This site on a thioesterase domain-containing protein asks an antibody to cover hydrophobic side chains that lie among charged ones, most of them acidic. Covering such a surface displaces water, so the polar groups buried along the way need new partners. All binding effects and structures described here are predicted, not measured.

Target: MTNPEILRYTQETGDFSRMLESIPYARFIGLECERFGDDLIFRLPKKEENLGNPILPAIHGGVIGGFMELSAVIYLMMSQETLRMPRIVDFSLDYLRAGLNRETFAECQLTRQGNRVANVMITAWQKSRSQPIATARAHFLLAD

Starting antibody Fv: VH: QVQLQESGPGLVKPSETLSLTCTVSGFELDAYDPHWVRQAPGKGLEWLGVIPFGHIARYNTPFTSRLTISVDTSKNQFSLKLSSVTAADTAVYYCARDEDGVPVHWGQGTLVTVSS VL: EIVLTQSPDFQSVTPKEKVTITCRASQSIKMRLHWYQQKPDQSPKLLIKHATELVSGIPSRFSGSGSGTDFTLTINSLEAEDAATYYCQQALSGSQTFGQGTKLEIK

Predicted starting complex, target first:
């Protein structure tokens, strides 16, 4: 769980380093994030520890799923101008092709925003956004 | 040590394309966002653009039709091309690497003069 | 586009004096403002990030304050080596901008 002070710092400065450092799984997989205007771009670097099939090679499907889920959480926390802590209540993931051992990107789109619910679409790709390796939908409850 | 070095022709003719290369060392280029910034003689700094994570480049609005920024990670280089140059494009051109969205490490700069 | 207006454009100062440079943004940029120092024939050097955070290796006589639209760079007890041009930079939008610069000279 991210400290509310770290969340506020990230929202005010656009500097994700403290937030990512405070999330053990983000550190473990090497998740990176940058903001350019209203766009957030998430990056999963090439990392041997993330492989599930070292012969292919391919990134562990659980790592791809975790990367996309965490990206959605961070995206939603940044789109909130309050300290509302989203709780994921549903996550649906479609693996479209194997994630090879190379950097992977993700982008999020808010598809619904209500007072108590938010729906986020996540697209992950490696070489081209037009050829994603996975897509996902995340449904959140927004708590006060 | 993080190092960035701009290179390219110091003189470019009007209407031609200005091409610069930034060679980097001391870091993995695909892990950072390269920026280009310029400074006309006696004037202030002007941000040109960035290419985050090797993703789609983002350009300063006046340059969107003339500017291309690209990355070649195999050579540890990123580049700038500015088409249809005029004397107004005469400037010192800097490449820079950001830290968390802030350009921190800058090259020494290279003067490009646009003249006949 | 977010416009940054610095004040003053130029200032001649005596060593040991306190110097204040302001930067005003045309709209709120929260804390996403950075201060740079540029000496003649050198590349810019980052002094302050995120409006208030002193960069490692920068002398403590430099400080930054402000948020939203009004920001200040302060140099307590100016030294001769501080003669330079100072720029603020906003990084809120995807199209970043710099202020026009403030030139400090020692007299």
């Amino acid at each position: 769980m991210t400290n509310p002070e770290i969340l506020r710092y990230t929202q005010e400065t656009g500097d994700f380093s403290r937030m990512l450092e405070s999330i053990p799984y983000a550190r473990f997989i090497g998740l990176e994030c940058e903001r350019f205007g209203d766009d957030l771009i998430f990056r999963l670097p090439k990392k041997e520890e993330n492989l599930g099939n070292p012969i292919l090679p391919a990134i562990h499907g659980g790592v791809i799923g975790g990367f996309m889920e965490l990206s959605a959480v961070i995206y939603l926390m940044m789109s909130q101008e309050t300290l509302r802590m989203p709780r994921i209540v549903d996550f649906s993931l479609d693996y479209l092709r194997a994630g090879l051992n190379r950097e992977t990107f993700a982008e999020c789109q808010l598809t619904r925003q209500g007072n108590r619910v938010a729906n986020v679409m996540i697209t992950a790709w490696q070489k081209s956004r037009s050829q994603p390796i996975a897509t996902a939908r995340a449904h959140f409850l927004l708590a006060d | 040590q993080v190092q960035l070095q701009e290179s390219g022709p110091g003189l470019v003719k009007p209407s031609e394309t200005l091409s610069l290369t930034c060679t980097v060392s001391g870091f993995e280029l695909d892990a950072y966002d390269p920026h280009w910034v310029r400074q006309a003689p006696g004037k202030g700094l002007e941000w040109l653009g960035v290419i985050p994570f090797g993703h789609i480049a983002r350009y300063n609005t006046p340059f969107t039709s003339r500017l291309t920024i690209s990355v070649d990670t195999s050579k540890n280089q990123f580049s700038l091309k500015l088409s249809s140059v005029t004397a107004a494009d005469t400037a010192v051109y800097y490449c820079a690497r950001d830290e968390d969205g802030v350009p921190v490490h800058w090259g020494q700069g290279t003067l490009v003069t646009v003249s006949s | 586009e977010i416009v940054l207006t610095q004040s003053p454009d130029f200032q001649s100062v005596t060593p040991k004096e306190k110097v204040t440079i302001t930067c005003r943004a045309s709209q709120s940029i929260k804390m996403r403002l950075h201060w740079y120092q540029q000496k003649p024939d050198q590349s810019p050097k980052l002094l302050i990030k995120h409006a208030t955070e002193l960069v490692s290796g920068i002398p403590s006589r430099f400080s930054g304050s402000g948020s939203g639209t009004d920001f200040t760079l302060t140099i307590n007890s100016l030294e001769a080596e501080d003669a330079a041009t100072y720029y603020c930079q906003q990084a809120l939008s995807g199209s970043q901008t710099f202020g026009q610069g403030t030139k400090l000279e020692i007299k």

Binder residues carry H: (heavy) or L: (light), and target residues have no prefix. Numbering is sequential along each chain. Initially, CDR-H2 rests on strands bearing Phe36, Ile41 and Phe105, while CDR-L1 and CDR-L2 meet the largely helical stretch from Tyr9 to Arg18. Each mutant is built from and compared with the incumbent, the best design so far.

The first mutant combines H:D33A, L:R32K and L:L92D. H:Asp33 (CDR-H1) sits near the like-charged Glu34, and L:Leu92 (CDR-L3) grazes Gly37. L:Arg32 (CDR-L1) hydrogen-bonds to the Gln11 backbone and lies against Thr13, Gly14 and Arg35. Predicted affinity is lower, and no reliable binding mode emerges. Lysine keeps the charge but may not reproduce arginine's hydrogen-bond geometry, although any of the substitutions could be responsible.

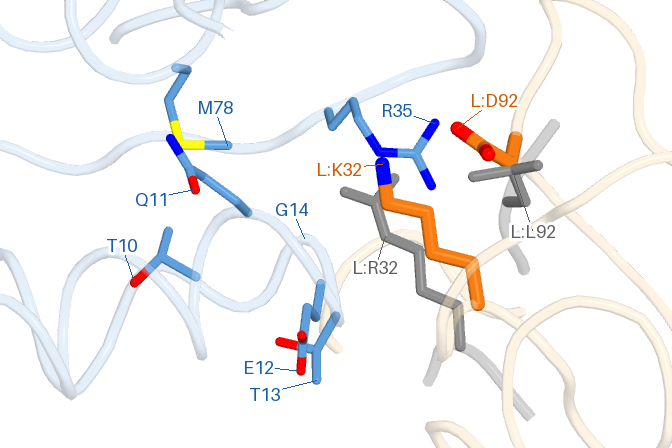
L:R32K and L:L92D near Gln11, Thr13 and Arg35, with old side chains gray, new ones orange and target residues blue. These views use one predicted model apiece and draw its polar contacts as dashes; the description keeps to bonds found in a majority of the models.

H:H55Y and H:I56E in CDR-H2 come with L:K30R in CDR-L1. H:His55 contacts Ile41 and hydrogen-bonds to Arg129, H:Ile56 brushes Arg129, and L:Lys30 rests against Glu12. The predicted effect is strongly negative. The antibody cannot be placed with confidence, so crowding by tyrosine or a poorly accommodated glutamate are only conjectures.

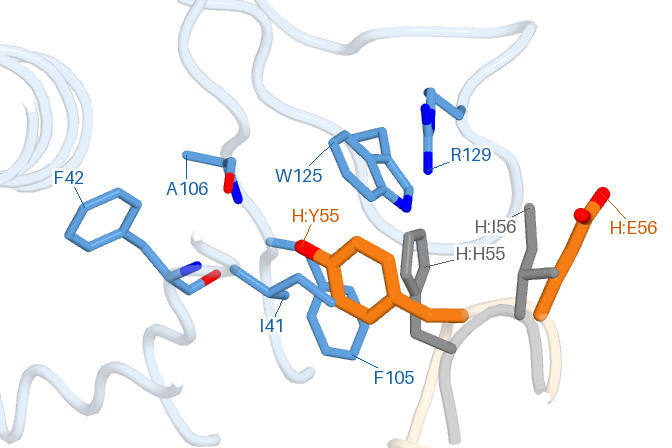
H:H55Y and H:I56E, overlaid on the incumbent's pose, near Ile41, Phe105 and Arg129.

L:K30R returns alongside L:M31L. Both original residues touch Glu12, and L:Met31 also contacts Thr13 and shares a backbone hydrogen bond with Glu12. This mutant is a better predicted binder and becomes the incumbent. L:Arg30 forms salt bridges with Glu12 and Glu81, while L:Leu31 preserves methionine's contacts. Neighbouring L:Arg32 loses Gly14 but adds a hydrogen bond to the Glu12 backbone. The new polar contacts plausibly explain the gain, though neither substitution is tested alone.

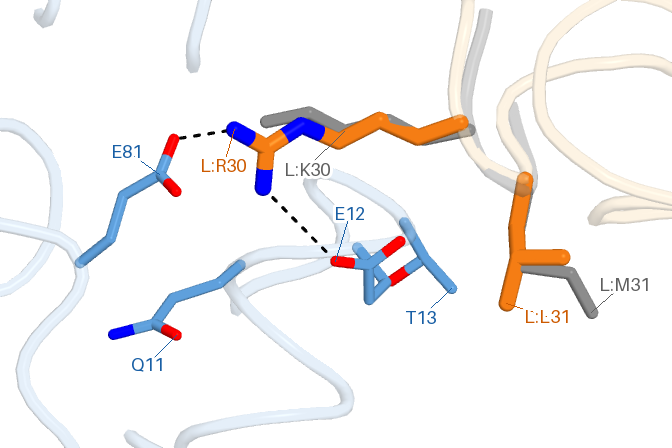
L:K30R and L:M31L with Glu12, Thr13 and Glu81.

Next, H:D100E in CDR-H3 accompanies L:R32K. H:Asp100 lies against Asp15 despite their shared charge, and L:Arg32 now bonds to the backbones of Gln11 and Glu12. The pair is predicted to destabilize the complex greatly and yields no dependable structure. Both substitutions conserve charge, which suggests that side-chain length or shape matters at one or both positions.

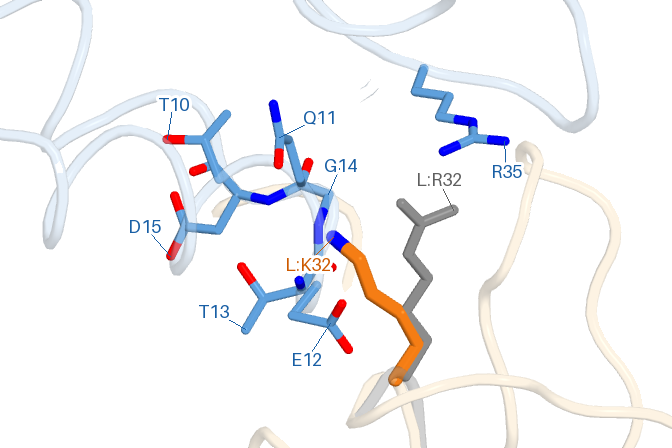
L:R32K, superimposed on the incumbent's pose, beside Gln11, Glu12 and Arg35.

H:F53L and L:E53M alter both chains. H:Phe53 in CDR-H2 nestles among Glu34, Ile41, Arg43 and Phe105, while L:Glu53 in CDR-L2 touches and hydrogen-bonds to Tyr9. Predicted affinity is much lower, with the binding geometry unresolved. Leucine lacks the ring's flat face and methionine is a weak hydrogen-bond acceptor, so either could contribute.

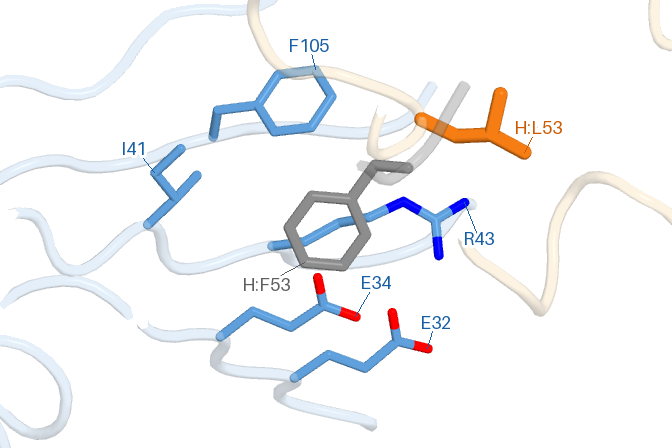
H:F53L, overlaid on the incumbent's pose, among Ile41, Arg43 and Phe105.

L:R32Q replaces the arginine that holds the Gln11 and Glu12 backbones, and L:S93M replaces a CDR-L3 serine that skims Phe36 and Gly37. The combination is predicted to be highly deleterious. No trustworthy pose results, but the shorter, neutral glutamine may be unable to maintain those backbone bonds.

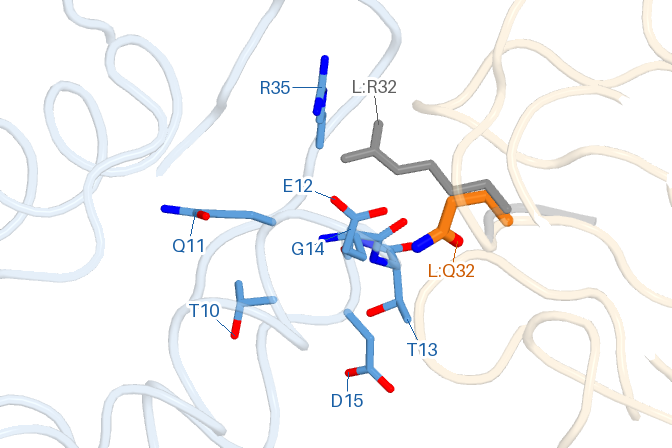
L:R32Q, placed in the incumbent's pose, near Gln11, Glu12 and Thr13.

H:F53G with L:R32V changes both the ring beside Ile41 and Phe105 and the arginine beside Gln11 and Glu12. The result is a far poorer predicted binder whose placement is uncertain. Glycine has no side chain and valine's cannot hydrogen-bond, so both patches probably suffer.

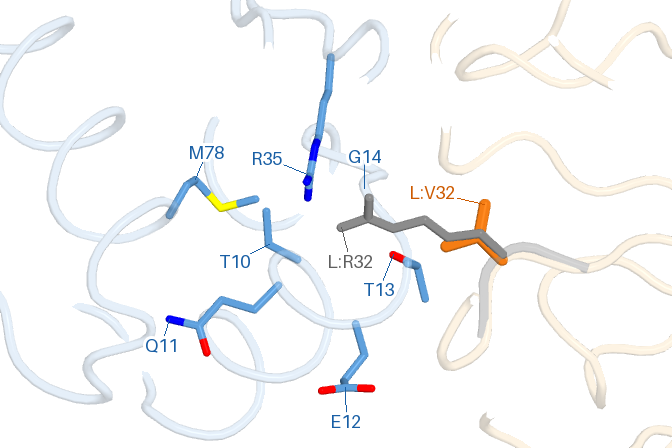
L:R32V, superimposed on the incumbent's pose, near Gln11, Thr13 and Arg35.

Another mutant pairs H:F53M with L:S93T, changing the ring between Glu34, Ile41, Arg43 and Phe105 and the serine at the edge of Phe36 and Gly37. The predicted effect is roughly neutral, and the incumbent stays. H:Met53 retains Glu34 and Arg43, H:His55 picks up Ile41, and L:Thr93 only grazes Gly37. A long, flexible hydrophobe may stand in for the ring when a neighbour covers part of the patch.

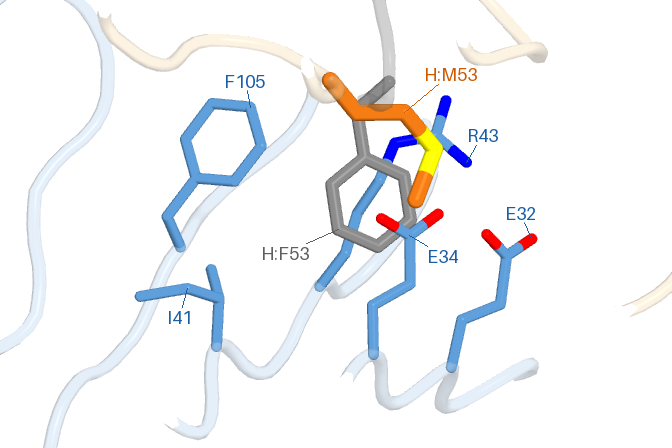
H:F53M with Glu34, Ile41, Arg43 and Phe105.

H:P52Y, H:F53H and L:R32S are tried together. H:Pro52 in CDR-H2 rests on Phe36, H:Phe53 covers the adjoining strand patch, and L:Arg32 bonds to the helix backbone. The predicted effect is negative. H:Tyr52 reaches Glu34 and Ile41, H:Arg58 takes up Phe36, and H:His53 keeps only Arg43. L:Ser32 makes just glancing contacts, and L:Arg30 loses its bridge to Glu81. The rearranged packing apparently does not repay the lost polar bonds.

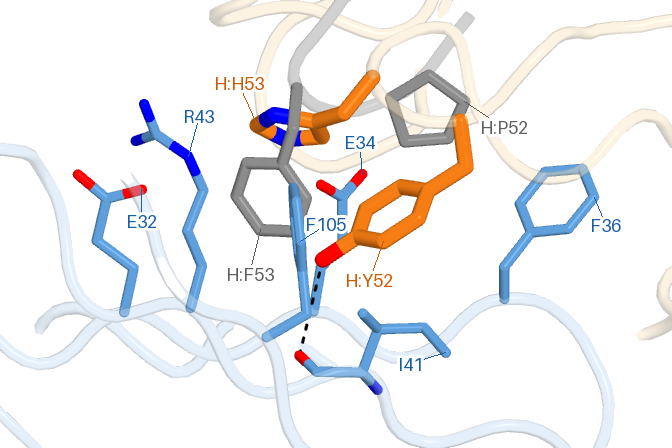
H:P52Y and H:F53H among Glu34, Phe36, Ile41 and Arg43.

H:F53Q is combined with L:L31Y, replacing the ring against Ile41 and Phe105 and the leucine against Glu12 and Thr13. Predicted affinity is far lower, and the modelled arrangement is unreliable. Glutamine may be too polar for a position that accepts methionine, or tyrosine too bulky beside the helix.

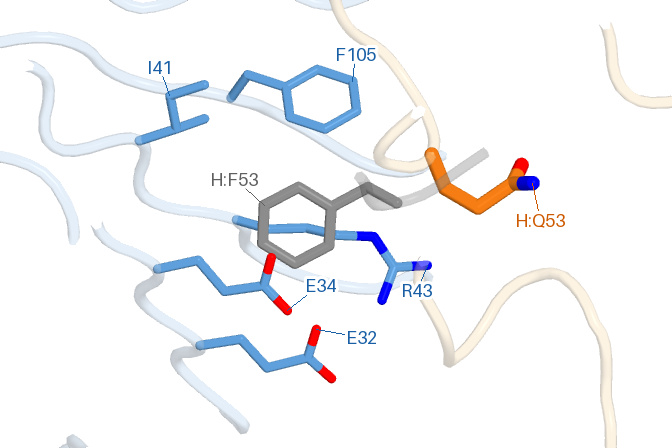
H:F53Q, overlaid on the incumbent's pose, near Glu34, Ile41 and Phe105.

H:E99K in CDR-H3 and L:Q96W in CDR-L3 replace residues with no persistent target contact. Together they are predicted to stabilize the complex, and both are carried forward. Neither new residue contacts the target steadily. Elsewhere, H:Asp98 is no longer close to Glu34, and L:Arg32 trades contact with Arg35 for Gly14. Direct contacts do not explain the gain; reduced repulsion from an acidic surface or altered loop support might.

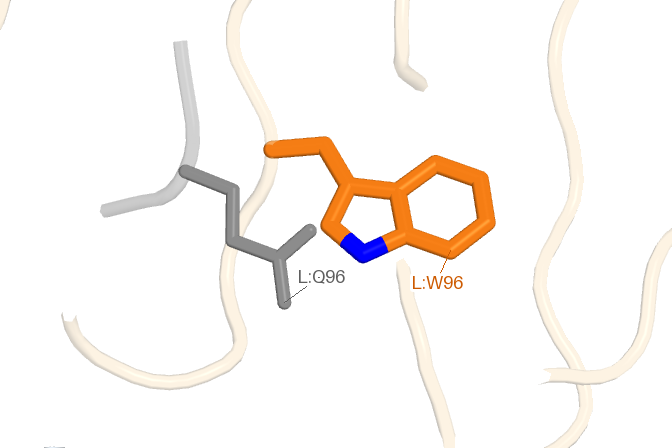
L:Q96W, with no target residue near enough to draw.

H:P52K and L:R30P follow. H:Pro52 touches Phe36, while L:Arg30 bridges to Glu12 and Glu81 and hydrogen-bonds to the Gln11 backbone. This mutant is a poorer predicted binder. H:Lys52 keeps Phe36 and gains a salt bridge with Glu34, and H:Ile56 also meets Phe36, but L:Pro30 merely touches Glu12. Losing arginine's polar bonds, or constraining CDR-L1 with proline, likely outweighs the additions.

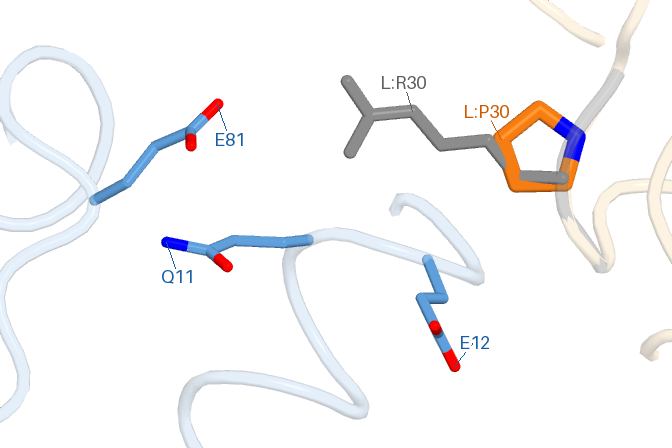
L:R30P beside Gln11, Glu12 and Glu81.

L:R32L and L:H50T both face the helical stretch. L:Arg32 holds the Gln11 and Glu12 backbones, and L:His50 in CDR-L2 contacts Thr13 and hydrogen-bonds to Asp15. The substitutions are predicted to be severely deleterious, leaving no well-defined complex. Leucine's side chain cannot donate hydrogen bonds, and threonine may be too short to reach Asp15.

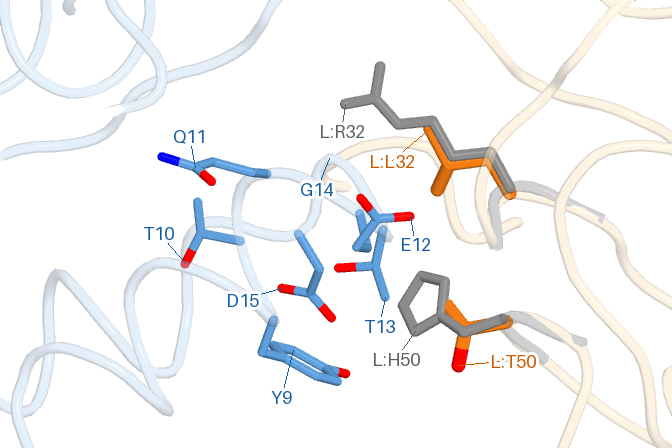
L:R32L and L:H50T, placed in the incumbent's pose, near Gln11, Thr13 and Asp15.

H:L29G in CDR-H1 and H:G54M in CDR-H2 change residues that lightly brush Glu32 and Phe105, respectively. Predicted affinity is essentially unchanged, so neither is kept. H:Met54 settles against Ile41, Phe105 and Trp125, while H:Gly29 has no lasting target contact. The added packing may be worth little, or a loosened CDR-H1 may cancel it.

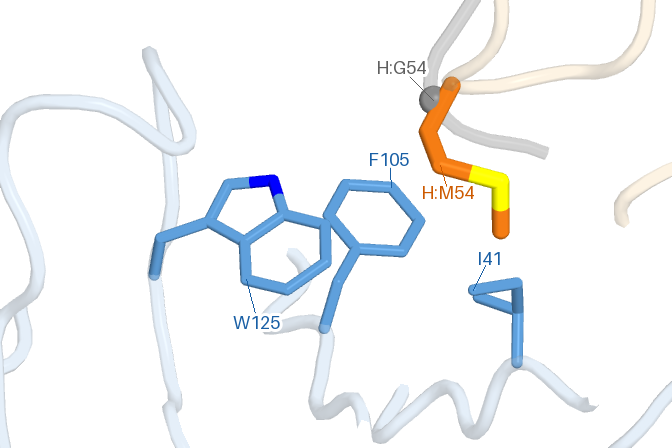
H:G54M with Ile41, Phe105 and Trp125.

H:D98S in CDR-H3 joins L:L92E and L:G94K in CDR-L3. H:Asp98 and L:Leu92 lack consistent target contacts, and L:Gly94 skims Arg35 and Phe36. The predicted effect is strongly positive, making this the incumbent. L:Lys94 forms a salt bridge with Asp39, and L:Glu92 hydrogen-bonds through its backbone to Arg35, while H:Ser98 has no steady partner. H:Asp30 gains a bridge to Arg43 but nears Glu103, and H:Asp33 meets Glu34. L:Arg30 loses its Glu12 bridge, L:Arg32 its Gly14 contact, and L:Ser93 a backbone bond to Gly37. Better charge pairing along the strands is a plausible cause, though no single substitution can be credited.

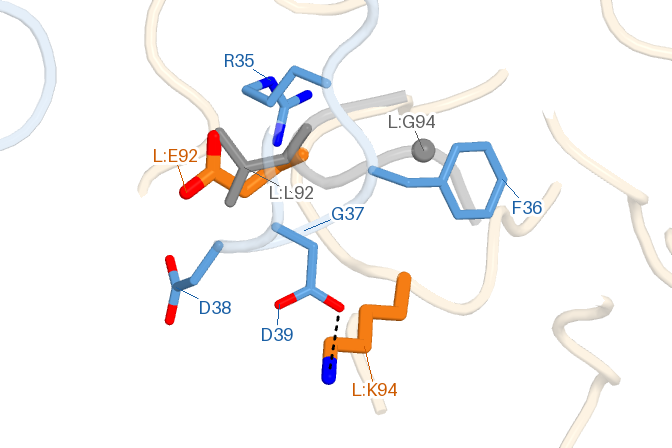
L:L92E and L:G94K near Arg35, Phe36 and Asp39, with the previous binder overlaid on the new pose.

This mutant is the best overall and a far better predicted binder than the start. It carries H:D98S, H:E99K, L:K30R, L:M31L, L:L92E, L:G94K and L:Q96W. Its interface is modelled with confidence, and L:Trp96 now lies against Phe36.

Final design: VH: QVQLQESGPGLVKPSETLSLTCTVSGFELDAYDPHWVRQAPGKGLEWLGVIPFGHIARYNTPFTSRLTISVDTSKNQFSLKLSSVTAADTAVYYCARSKDGVPVHWGQGTLVTVSS VL: EIVLTQSPDFQSVTPKEKVTITCRASQSIRLRLHWYQQKPDQSPKLLIKHATELVSGIPSRFSGSGSGTDFTLTINSLEAEDAATYYCQQAESKSWTFGQGTKLEIK

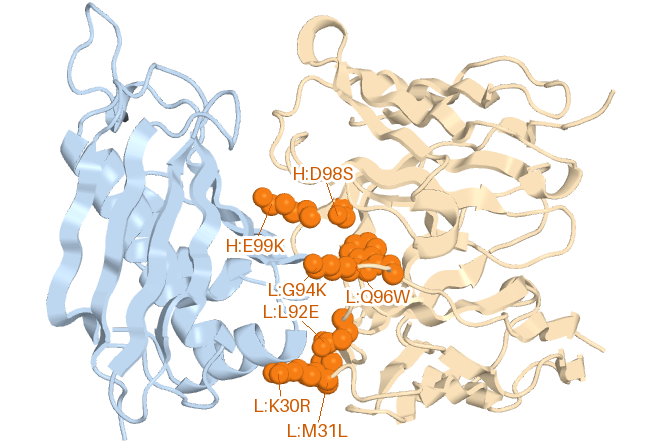
The final complex, with the target pale blue, the binder pale orange and side chains that differ from the start as orange spheres.

At the helix, the predictions favor hydrogen-bond donors for the Gln11 and Glu12 backbones, especially L:Arg32, supported by L:Arg30 and the aliphatic L:Leu31. L:His50 and L:Glu53 supply polar partners for Asp15 and Tyr9. Every mutant replacing L:Arg32 is a poorer predicted binder, even with lysine, although each also carries other substitutions.

On the strands, they favor a large hydrophobe, H:Phe53 or perhaps H:Met53, and nonpolar cover for Phe36 from H:Val50 and L:Trp96. Around that patch, H:Arg58 and L:Lys94 pair with Asp39, H:Asp30 pairs with Arg43, and the CDR-L3 backbone receives Arg35. A less acidic CDR-H3 accompanies predicted gains. Avoid tiny or polar replacements for H:Phe53, and do not assume that leucine there, or a charge-conserving swap elsewhere, is safe. An added contact does not by itself ensure higher predicted affinity, particularly when the same mutant gives up bonds to the helix.